# Tuning an antibody Fv against an actinomycete ester cyclase

The target, an ester cyclase from Actinomycetes: MEVLDGLYRRWLFEVWNGDFGVTGQILAPDFTGHWPNLEVRGPAEAADQVRRSHEYFTGVRTSLDVGPVIDGSGGDGMVAAGWSFHGAYRGGIPGATAEPGTPVSFRGQDIFRARDGRFAEYWVVSDVMGMMTALGALG

The starting Fv: VH: QVQLQQSGAELVKPGASVKLSCKASGYLSIFDATYWVKQRPGQGLEWIGEIMWYIDKTNFNEKFKSKATLTVDKSSSTAYMQLSSLTSEDSAVYYCTRGAFRKYWGQGTLVTVSA VL: DIQMTQSPASLSVSVGETVTITCRASENIYRVLAWYQQKQGKSPQLLVYAADVLKDGVPSRFSGSGSGTQYSLKINSLQSEDFGSYYCQHGWRIPYTFGGGTKLEIK

Predicted structure:
């Protein structure tokens, strides 16, 4: 419980706050991440996936809206949580009409499987399409 | 790492069409777009247009709107640009790019339009 | 269309010198600006995006700055591998125009 809560808070607040190397400390070497239409393998690819969000947004902050809900003990188990992403649009999204500096937020949900004190598998969904609409990128 | 592999050089006659390809590995997101850039010998760079992979949206430089047609094949991770009604002004190297601020570039495809 | 006026068009400098390349936009581009390096016979490579953010792996001797309509790329302590052509490009509104380029030659 305490271990898995700590791992999740490092993911949500340290990695997403721009400390991308933390993925090497909290994710298993054989980590598999399931983003919509994308499989991410290993801590380095997970760091890259998060870093790409910082290319389009500045002032990235996350909030924990629900949970984490934890089923397990020690370093093993499942973690589920609901979160919000906050940032300011930097520019560069194809077709977007919003000015740089426009505040952006959207929500999502995480599920992690932990093994031996590290996250080994991950599932995420988020309302990225709602965010794209708010920036005028969908027309 | 995203890698972009472009199709080989083309030698074509005026008035013909050519279809260039750009195969990508490793990146598929809602922000994902393929951008196309033209560089004539000894000249600078011109942005042609872009196609977003997961929504049905293209944006063009008006200069190229009647010249270029952009499509994607998601199953093969390949973007295409067809250039029509070729003239000598279309002789150039054509690059595909992907990622924020054109972070990843293909190696370029030389198109030569010759009588 | 937003015009990007890049200067100088060419520059001869020695290894170890500091170089500044400028790019002026015809209207505000809100720091949505990138700098690229293109070596002879190669594709352009991104150096700086969002006016001042260095791409991972680019040496810290490169830096970008600017806002509004005026932007600069600075190369401190030039190295022999830095010669080539440099381009700016805005990404604010279509068409995303490039500057005319700066050819950087080693003296």
């Amino acid at each position: 419980m305490e271990v898995l809560d700590g791992l999740y808070r490092r993911w949500l607040f340290e990695v997403w706050n721009g400390d991308f190397g933390v993925t090497g400390q909290i994710l298993a070497p054989d980590f598999t991440g399931h983003w919509p239409n994308l499989e991410v393998r290993g801590p380095a690819e997970a760091a890259d996936q998060v870093r790409r969000s910082h290319e389009y947004f500045t002032g990235v902050r996350t909030s924990l809206d629900v949970g984490p809900v934890i089923d397990g003990s020690g370093g093993d188990g499942m973690v589920a949580a609901g979160w919000s992403f906050h940032g300011a649009y930097r520019g560069g999204i194809p077709g977007a009409t919003a000015e740089p500096g426009t505040p952006v937020s959207f929500r999502g949900q995480d599920i992690f499987r932990a093994r031996d004190g590290r996250f080994a598998e991950y599932w995420v969904v988020s309302d990225v399409m709602g965010m794209m609409t708010a920036l005028g990128a969908l027309g | 790492q995203v890698q972009l592999q472009q199709s080989g050089a083309e030698l074509v006659k005026p008035g013909a069409s050519v279809k260039l390809s750009c195969k990508a590995s490793g990146y598929l997101s809602i922000f994902d777009a393929t951008y196309w850039v033209k560089q004539r010998p000894g000249q600078g760079l011109e942005w042609i247009g872009e196609i977003m992979w997961y929504i049905d949206k293209t944006n063009f430089n008006e200069k190229f709107k009647s010249k270029a047609t952009l499509t994607v094949d998601k199953s093969s991770s390949t973007a295409y640009m067809q250039l029509s009604s070729l003239t000598s002004e279309d002789s150039a190297v054509y690059y595909c790019t992907r990622g924020a601020f054109r972070k990843y570039w293909g190696q370029g495809t030389l198109v030569t339009v010759s009588a | 269309d937003i015009q990007m006026t890049q200067s100088p068009a060419s520059l001869s400098v020695s290894v170890g010198e500091t170089v500044t390349i400028t790019c002026r936009a015809s209207e505000n581009i809100y720091r949505v600006l990138a700098w690229y390096q293109q070596k002879q016979g190669k594709s352009p490579q991104l150096l700086v995006y969002a006016a001042d953010v260095l791409k991972d792996g680019v040496p810290s001797r490169f830096s970008g700055s600017g806002s509004g309509t005026q932007y600069s790329l600075k190369i401190n302590s030039l190295q022999s591998e830095d010669f080539g052509s440099y381009y700016c490009q805005h990404g604010w509104r279509i068409p995303y125009t490039f500057g005319g380029g700066t050819k950087l030659e080693i003296k």

Numbering is sequential along each chain. Binder residues are marked VH or VL, and unmarked residues are the target's.

The site includes a helical stretch bearing Arg51, Arg52, Glu55 and Tyr56, a long loop from Arg90 to Pro100, and a hydrophobic patch running from Val128 to Leu138. Every structure and outcome here comes from computation, not from an assay. Each round is compared with the reference, the best design so far.

## 1. VH Y35M/N59D/G99S

VH Tyr35 rests against Pro94, VH Asn59 grazes Pro94 and Gly95, and VH Gly99 just reaches Tyr56. Versus the reference, the variant is predicted to be a far weaker binder. It has no reliable pose, and this round alone cannot say which substitution is responsible.

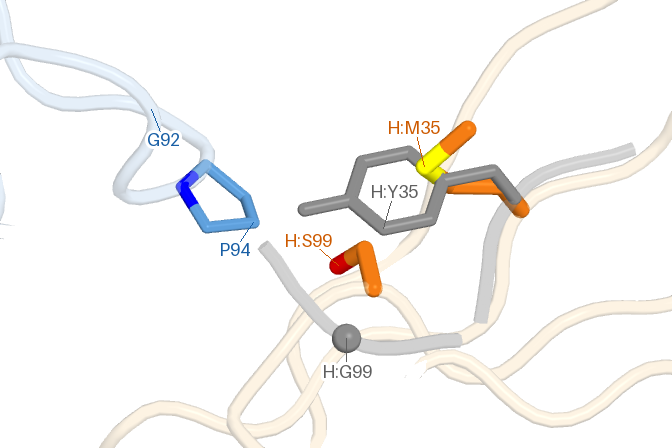
VH G99S and Y35M near Gly92 and Pro94, with old side chains gray, new ones orange and target residues blue. Here and below, any dashes link polar atoms that lie close in one sampled model; the description keeps to bonds found in a majority of the models.

## 2. VH K103Y

VH Lys103, in CDR-H3, forms a salt bridge with Glu55. The substitution is predicted to be roughly neutral for affinity, so the reference stays. The tyrosine lies against Glu55 and hydrogen-bonds to Arg51, which plausibly makes up for the lost charge pair.

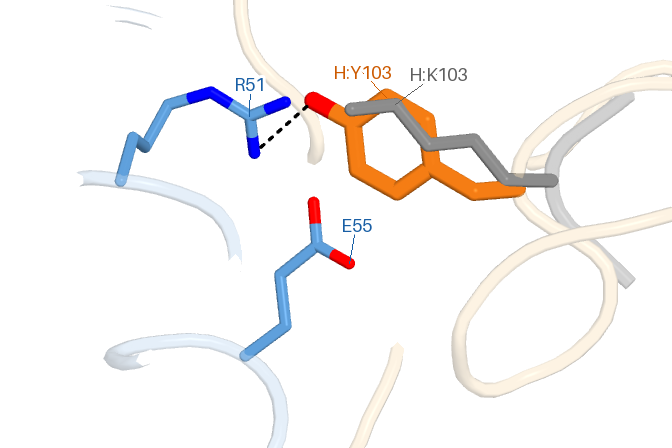
VH K103Y with Arg51 and Glu55.

## 3. VH M52W

VH Met52, in CDR-H2, sits against Pro94. Per the model, M52W probably impairs recognition of the target. No trustworthy pose emerges, but a rigid indole may not fit where a flexible methionine can mould itself to the proline ring.

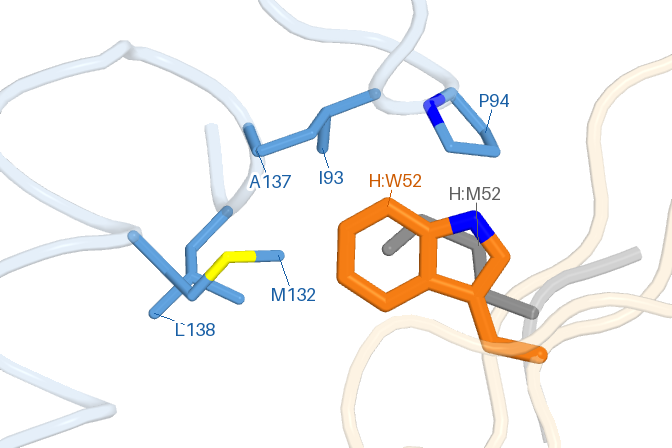
VH M52W with Ile93, Pro94, Met132, Ala137 and Leu138.

## 4. VH I30Y/I55E/K57M

VH Ile30 contacts Val128, VH Ile55 contacts Met129 and Leu138, and VH Lys57 skims Ala137, Leu138 and Gly139. This variant is probably a weaker binder than the reference, and its predicted placement is uncertain. A carboxylate facing hydrophobic side chains is one suspect, though the bulkier tyrosine or the loss of lysine could also matter.

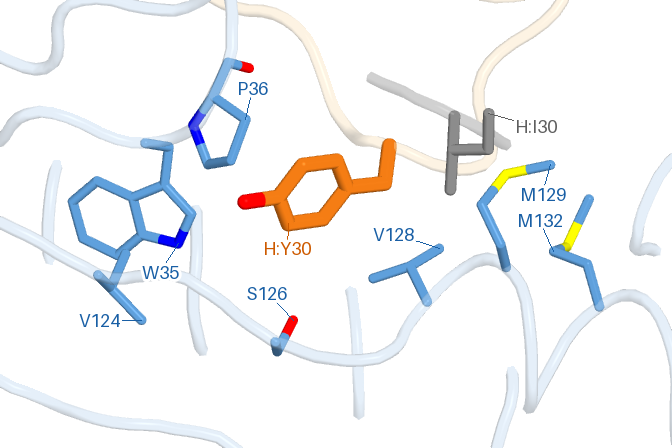
VH I30Y with Trp35, Pro36, Val128, Met129 and Met132.

## 5. VH G99S

This round isolates a substitution from round 1, at the CDR-H3 glycine that grazes Tyr56. G99S sharply reduces predicted affinity, and the complex cannot be placed reliably. It is therefore enough to account for a loss like that of round 1. Glycine may be needed because space is tight, or because the loop adopts backbone angles that other residues disfavor.

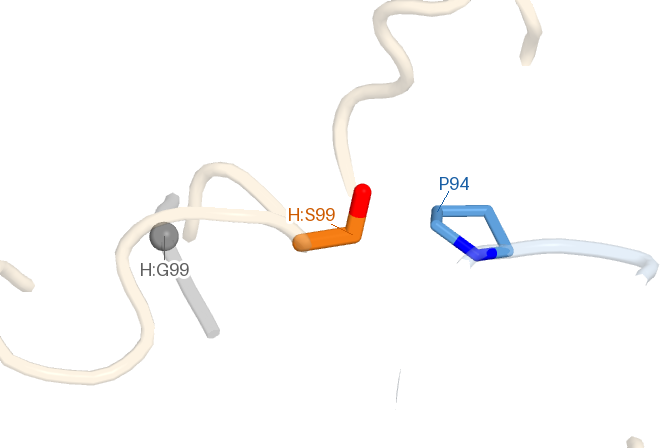
VH G99S near Pro94, with the variant laid onto the earlier design's pose.

## 6. VH K57R with VL Y49R/D56E

VH Lys57 lightly touches Ala137 to Gly139, the framework residue VL Tyr49 lies against Glu55, and VL Asp56 forms a salt bridge with Arg51. Per the model, the combination probably impairs recognition severely, leaving no dependable pose. Y49R is the most drastic chemically, putting a positive charge near an arginine-rich surface, but even the charge-preserving changes alter reach and could contribute.

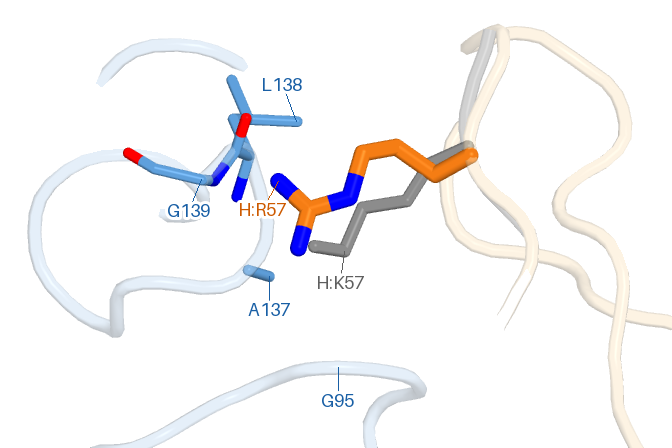
VH K57R beside Gly95, Ala137, Leu138 and Gly139, overlaid on the earlier design's pose.

## 7. VH A100V

VH Ala100 nestles against Glu55 and Tyr56, and its backbone hydrogen-bonds to Tyr56. The A100V variant is predicted to bind far more weakly than the reference. With no credible pose, the cause is a guess: a branched side chain may push CDR-H3 off the helix and disturb that backbone bond.

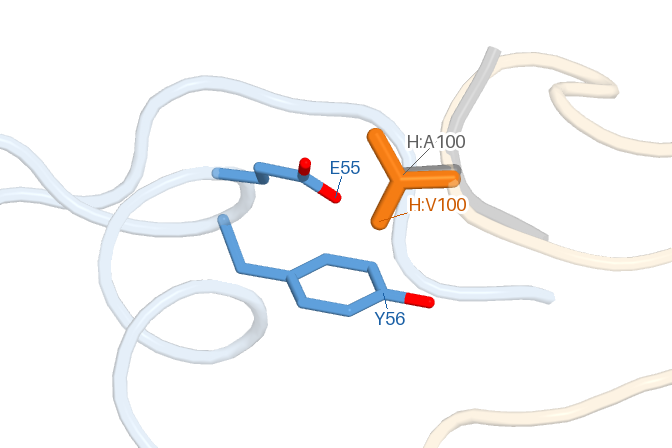
VH A100V with Glu55 and Tyr56.

## 8. VH G99L/A100S/Y104M

VH Gly99 and VH Ala100 face Tyr56, the alanine also touching Glu55, while VH Tyr104 brushes Arg52. These substitutions greatly reduce predicted affinity, and the docking is unresolved. Their effects cannot be separated, but the result agrees with rounds 5 and 7, where enlarging either small residue was costly.

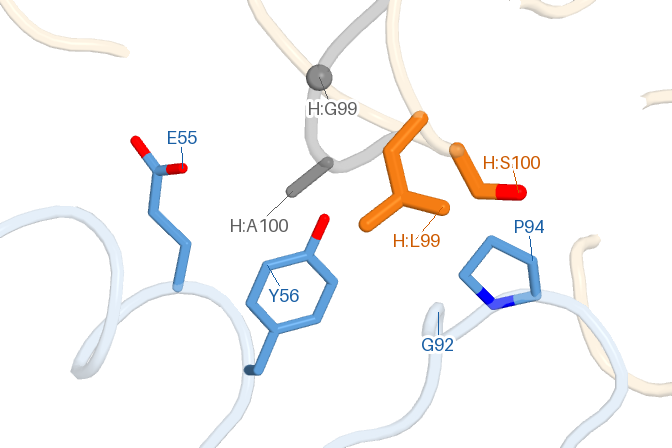
VH A100S and G99L with Glu55, Tyr56, Gly92 and Pro94, superimposed on the earlier design's pose.

## 9. VH Y35R with VL Y30D/A50L

All of these positions face the long loop: VH Tyr35 touches Pro94, VL Tyr30 touches Pro100 and VL Ala50 touches Arg90. Per the model, recognition is probably much impaired, and no convincing pose is found. Aspartate might be repelled by Glu99, leucine might crowd Arg90, or arginine might be hard to bury near Pro94. The starting design remains the reference.

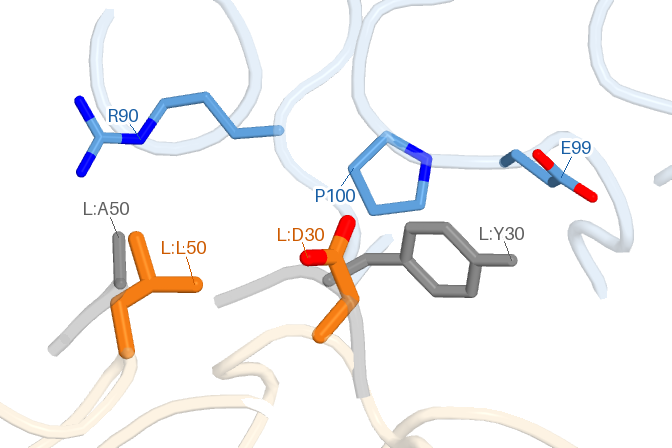
VL Y30D and A50L with Arg90, Glu99 and Pro100.

## 10. VH L28G

VH Leu28, in CDR-H1, makes only glancing contact with Leu38. The L28G variant is predicted to be the stronger binder and becomes the reference. The glycine lightly touches Leu38, Gln49 and Arg52, and the backbone of VH Gly26 gains a hydrogen bond to Arg52. Removing an underused side chain probably lets CDR-H1 settle against the helix.

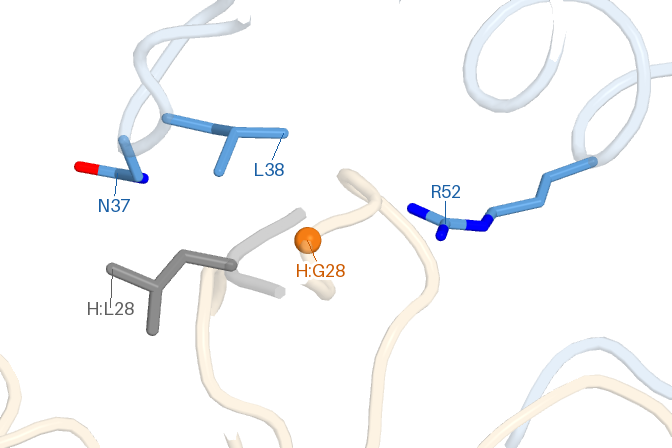
VH L28G with Asn37, Leu38 and Arg52.

## 11. VL W92Y

VL Trp92, in CDR-L3, lies across Glu99 and Pro100. The substitution reduces predicted affinity and is dropped. Tyrosine keeps these contacts and adds a hydrogen bond to Glu99, but the VH Gly26 bond to Arg52 and the contact of VL Tyr49 with Arg90 disappear. The broader indole may seat the Fv better, so an extra hydrogen bond need not be a net gain.

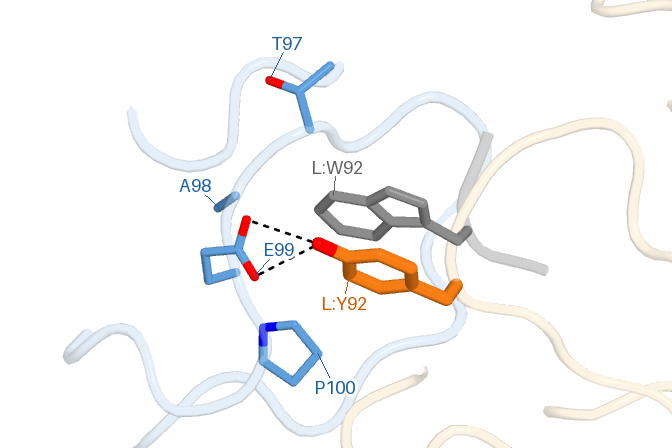
VL W92Y with Thr97, Ala98, Glu99 and Pro100.

## 12. VH N59Q

VH Asn59 now just brushes Gly95. Per the model, N59Q probably impairs recognition, so asparagine stays. The longer glutamine grazes both Pro94 and Gly95, and these faint contacts do not explain the loss.

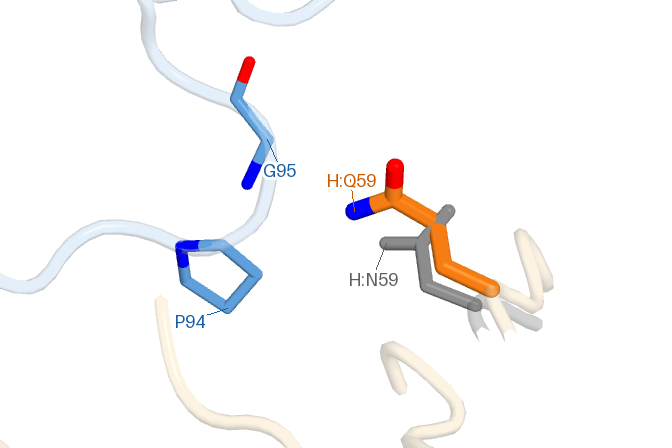
VH N59Q with Pro94 and Gly95.

## 13. VH F31I

VH Phe31, in CDR-H1, sits among Tyr56, Phe57, Ile93, Met131 and Met132. Versus the reference, F31I is predicted to be the stronger binder, and it is carried forward. Isoleucine still contacts Tyr56, Ile93 and Met132. VH Tyr104 gains a hydrogen bond to Arg52, while the VH Gly26 bond and the contact of VL Tyr49 with Arg90 are lost. A smaller hydrophobic group may fit this pocket with less strain, although the contacts alone do not show why it is favored.

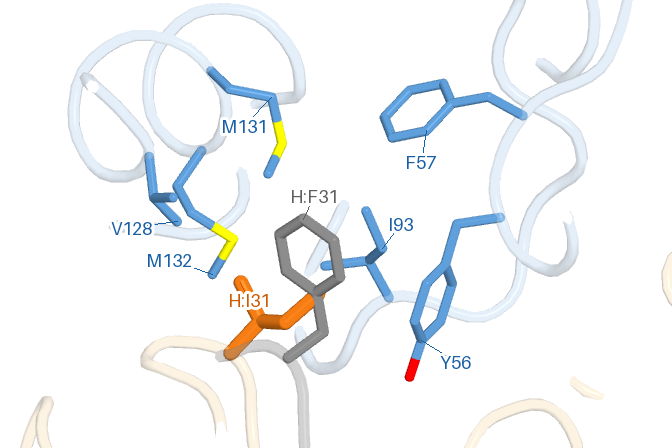
VH F31I among Tyr56, Phe57, Ile93, Val128, Met131 and Met132.

## 14. VH F101W with VL Y30H/A50G

VH Phe101 covers Gly91 and Gly92, VL Tyr30 now contacts Glu99 and Pro100, and VL Ala50 grazes Arg90. Together the substitutions enhance predicted affinity, and all enter the reference.

The tryptophan still covers the glycines, extends to Glu55 and Arg90, and hydrogen-bonds to the Glu55 backbone. VL His30 keeps Pro100, and VL Gly50 stays near Arg90. Elsewhere, VH Ala100 picks up Glu55, VL Tyr49 regains Arg90 and VL Arg93 meets Thr97. VH Ile31 loses Ile93, VL Trp92 loses Ala98, and the VH Tyr104 bond goes. An indole bridging helix and loop is an attractive explanation, but no variant tests it alone.

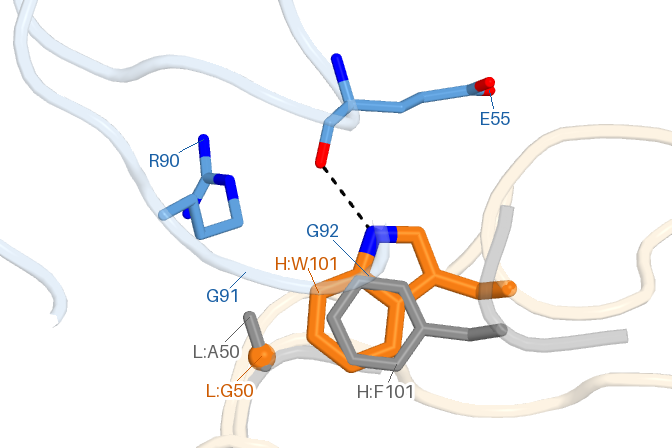
VH F101W and VL A50G with Glu55, Arg90, Gly91 and Gly92.

## 15. VH S29G/Y35H with VL H30K

VH Ser29 hydrogen-bonds to Arg52, VH Tyr35 now only skims Gly92 and Pro94, and VL His30 rests on Pro100. Per the model, this set probably enhances recognition, and it becomes the reference.

VH Gly29 makes a backbone-to-backbone hydrogen bond with Asn37, and VH His35 has no persistent target contact. VL Lys30 keeps Pro100 and adds a salt bridge with Glu99. The VH Gln1 backbone bonds to Glu45 and VH Ile55 reaches Met132, while VH Glu50 leaves Pro94 and VL Arg93 leaves Thr97. A more pliable CDR-H1 and the new charge pair could both help, but their shares are unknown.

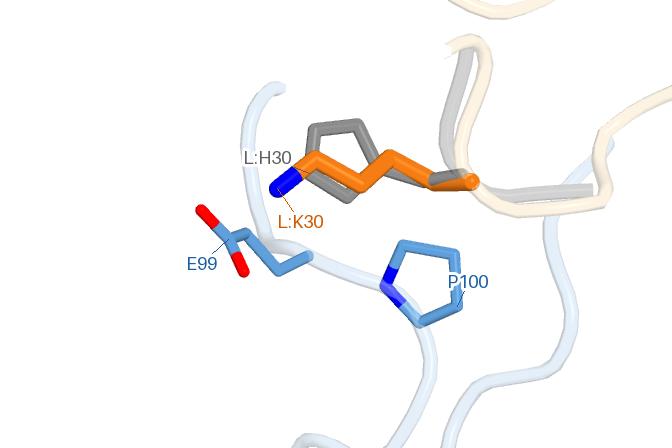
VL H30K with Glu99 and Pro100.

## The final design

The best design overall comes from round 15: VH: QVQLQQSGAELVKPGASVKLSCKASGYGGIIDATHWVKQRPGQGLEWIGEIMWYIDKTNFNEKFKSKATLTVDKSSSTAYMQLSSLTSEDSAVYYCTRGAWRKYWGQGTLVTVSA VL: DIQMTQSPASLSVSVGETVTITCRASENIKRVLAWYQQKQGKSPQLLVYGADVLKDGVPSRFSGSGSGTQYSLKINSLQSEDFGSYYCQHGWRIPYTFGGGTKLEIK

It carries VH L28G/S29G/F31I/Y35H/F101W and VL Y30K/A50G. Its interface is modelled with confidence, and it is predicted to bind far better than the starting Fv.

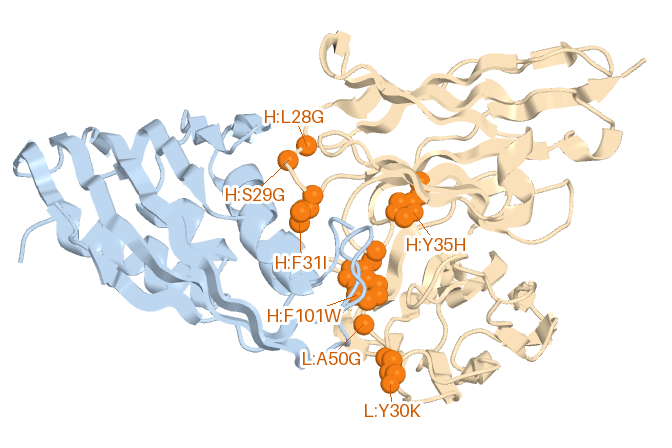
The final complex, with the target pale blue, the binder pale orange and side chains that differ from the start as orange spheres.

## What this target wants

Along the helix, the predictions favor small residues that allow a close approach: glycine at VH 99, alanine at VH 100, and glycines at VH 28 and 29, whose backbones bond to Arg52 and Asn37. VH Tyr27 also engages Arg52, VL Asp56 pairs with Arg51, and Glu55 accepts either lysine or tyrosine at VH 103.

The hydrophobic patch is met by isoleucines at VH 30, 31 and 55, and Pro94 by VH Ala33 and VH Met52. Aromatics cover the long loop, with VH Trp101 and VL Tyr49 spanning Glu55 and Arg90, and VL Trp92 lying on Glu99 and Pro100 alongside VL Lys30. The support for VH Gly29, VH Trp101 and VL Lys30 comes only from combined substitutions.

Above all, the predictions argue against enlarging VH 99 or 100. They also disfavor tryptophan at VH 52, glutamine at VH 59 and tyrosine at VL 92. Acidic residues at VH 55 or VL 30 and arginine at VH 35 or VL 49 are suspect too, though none was tested alone.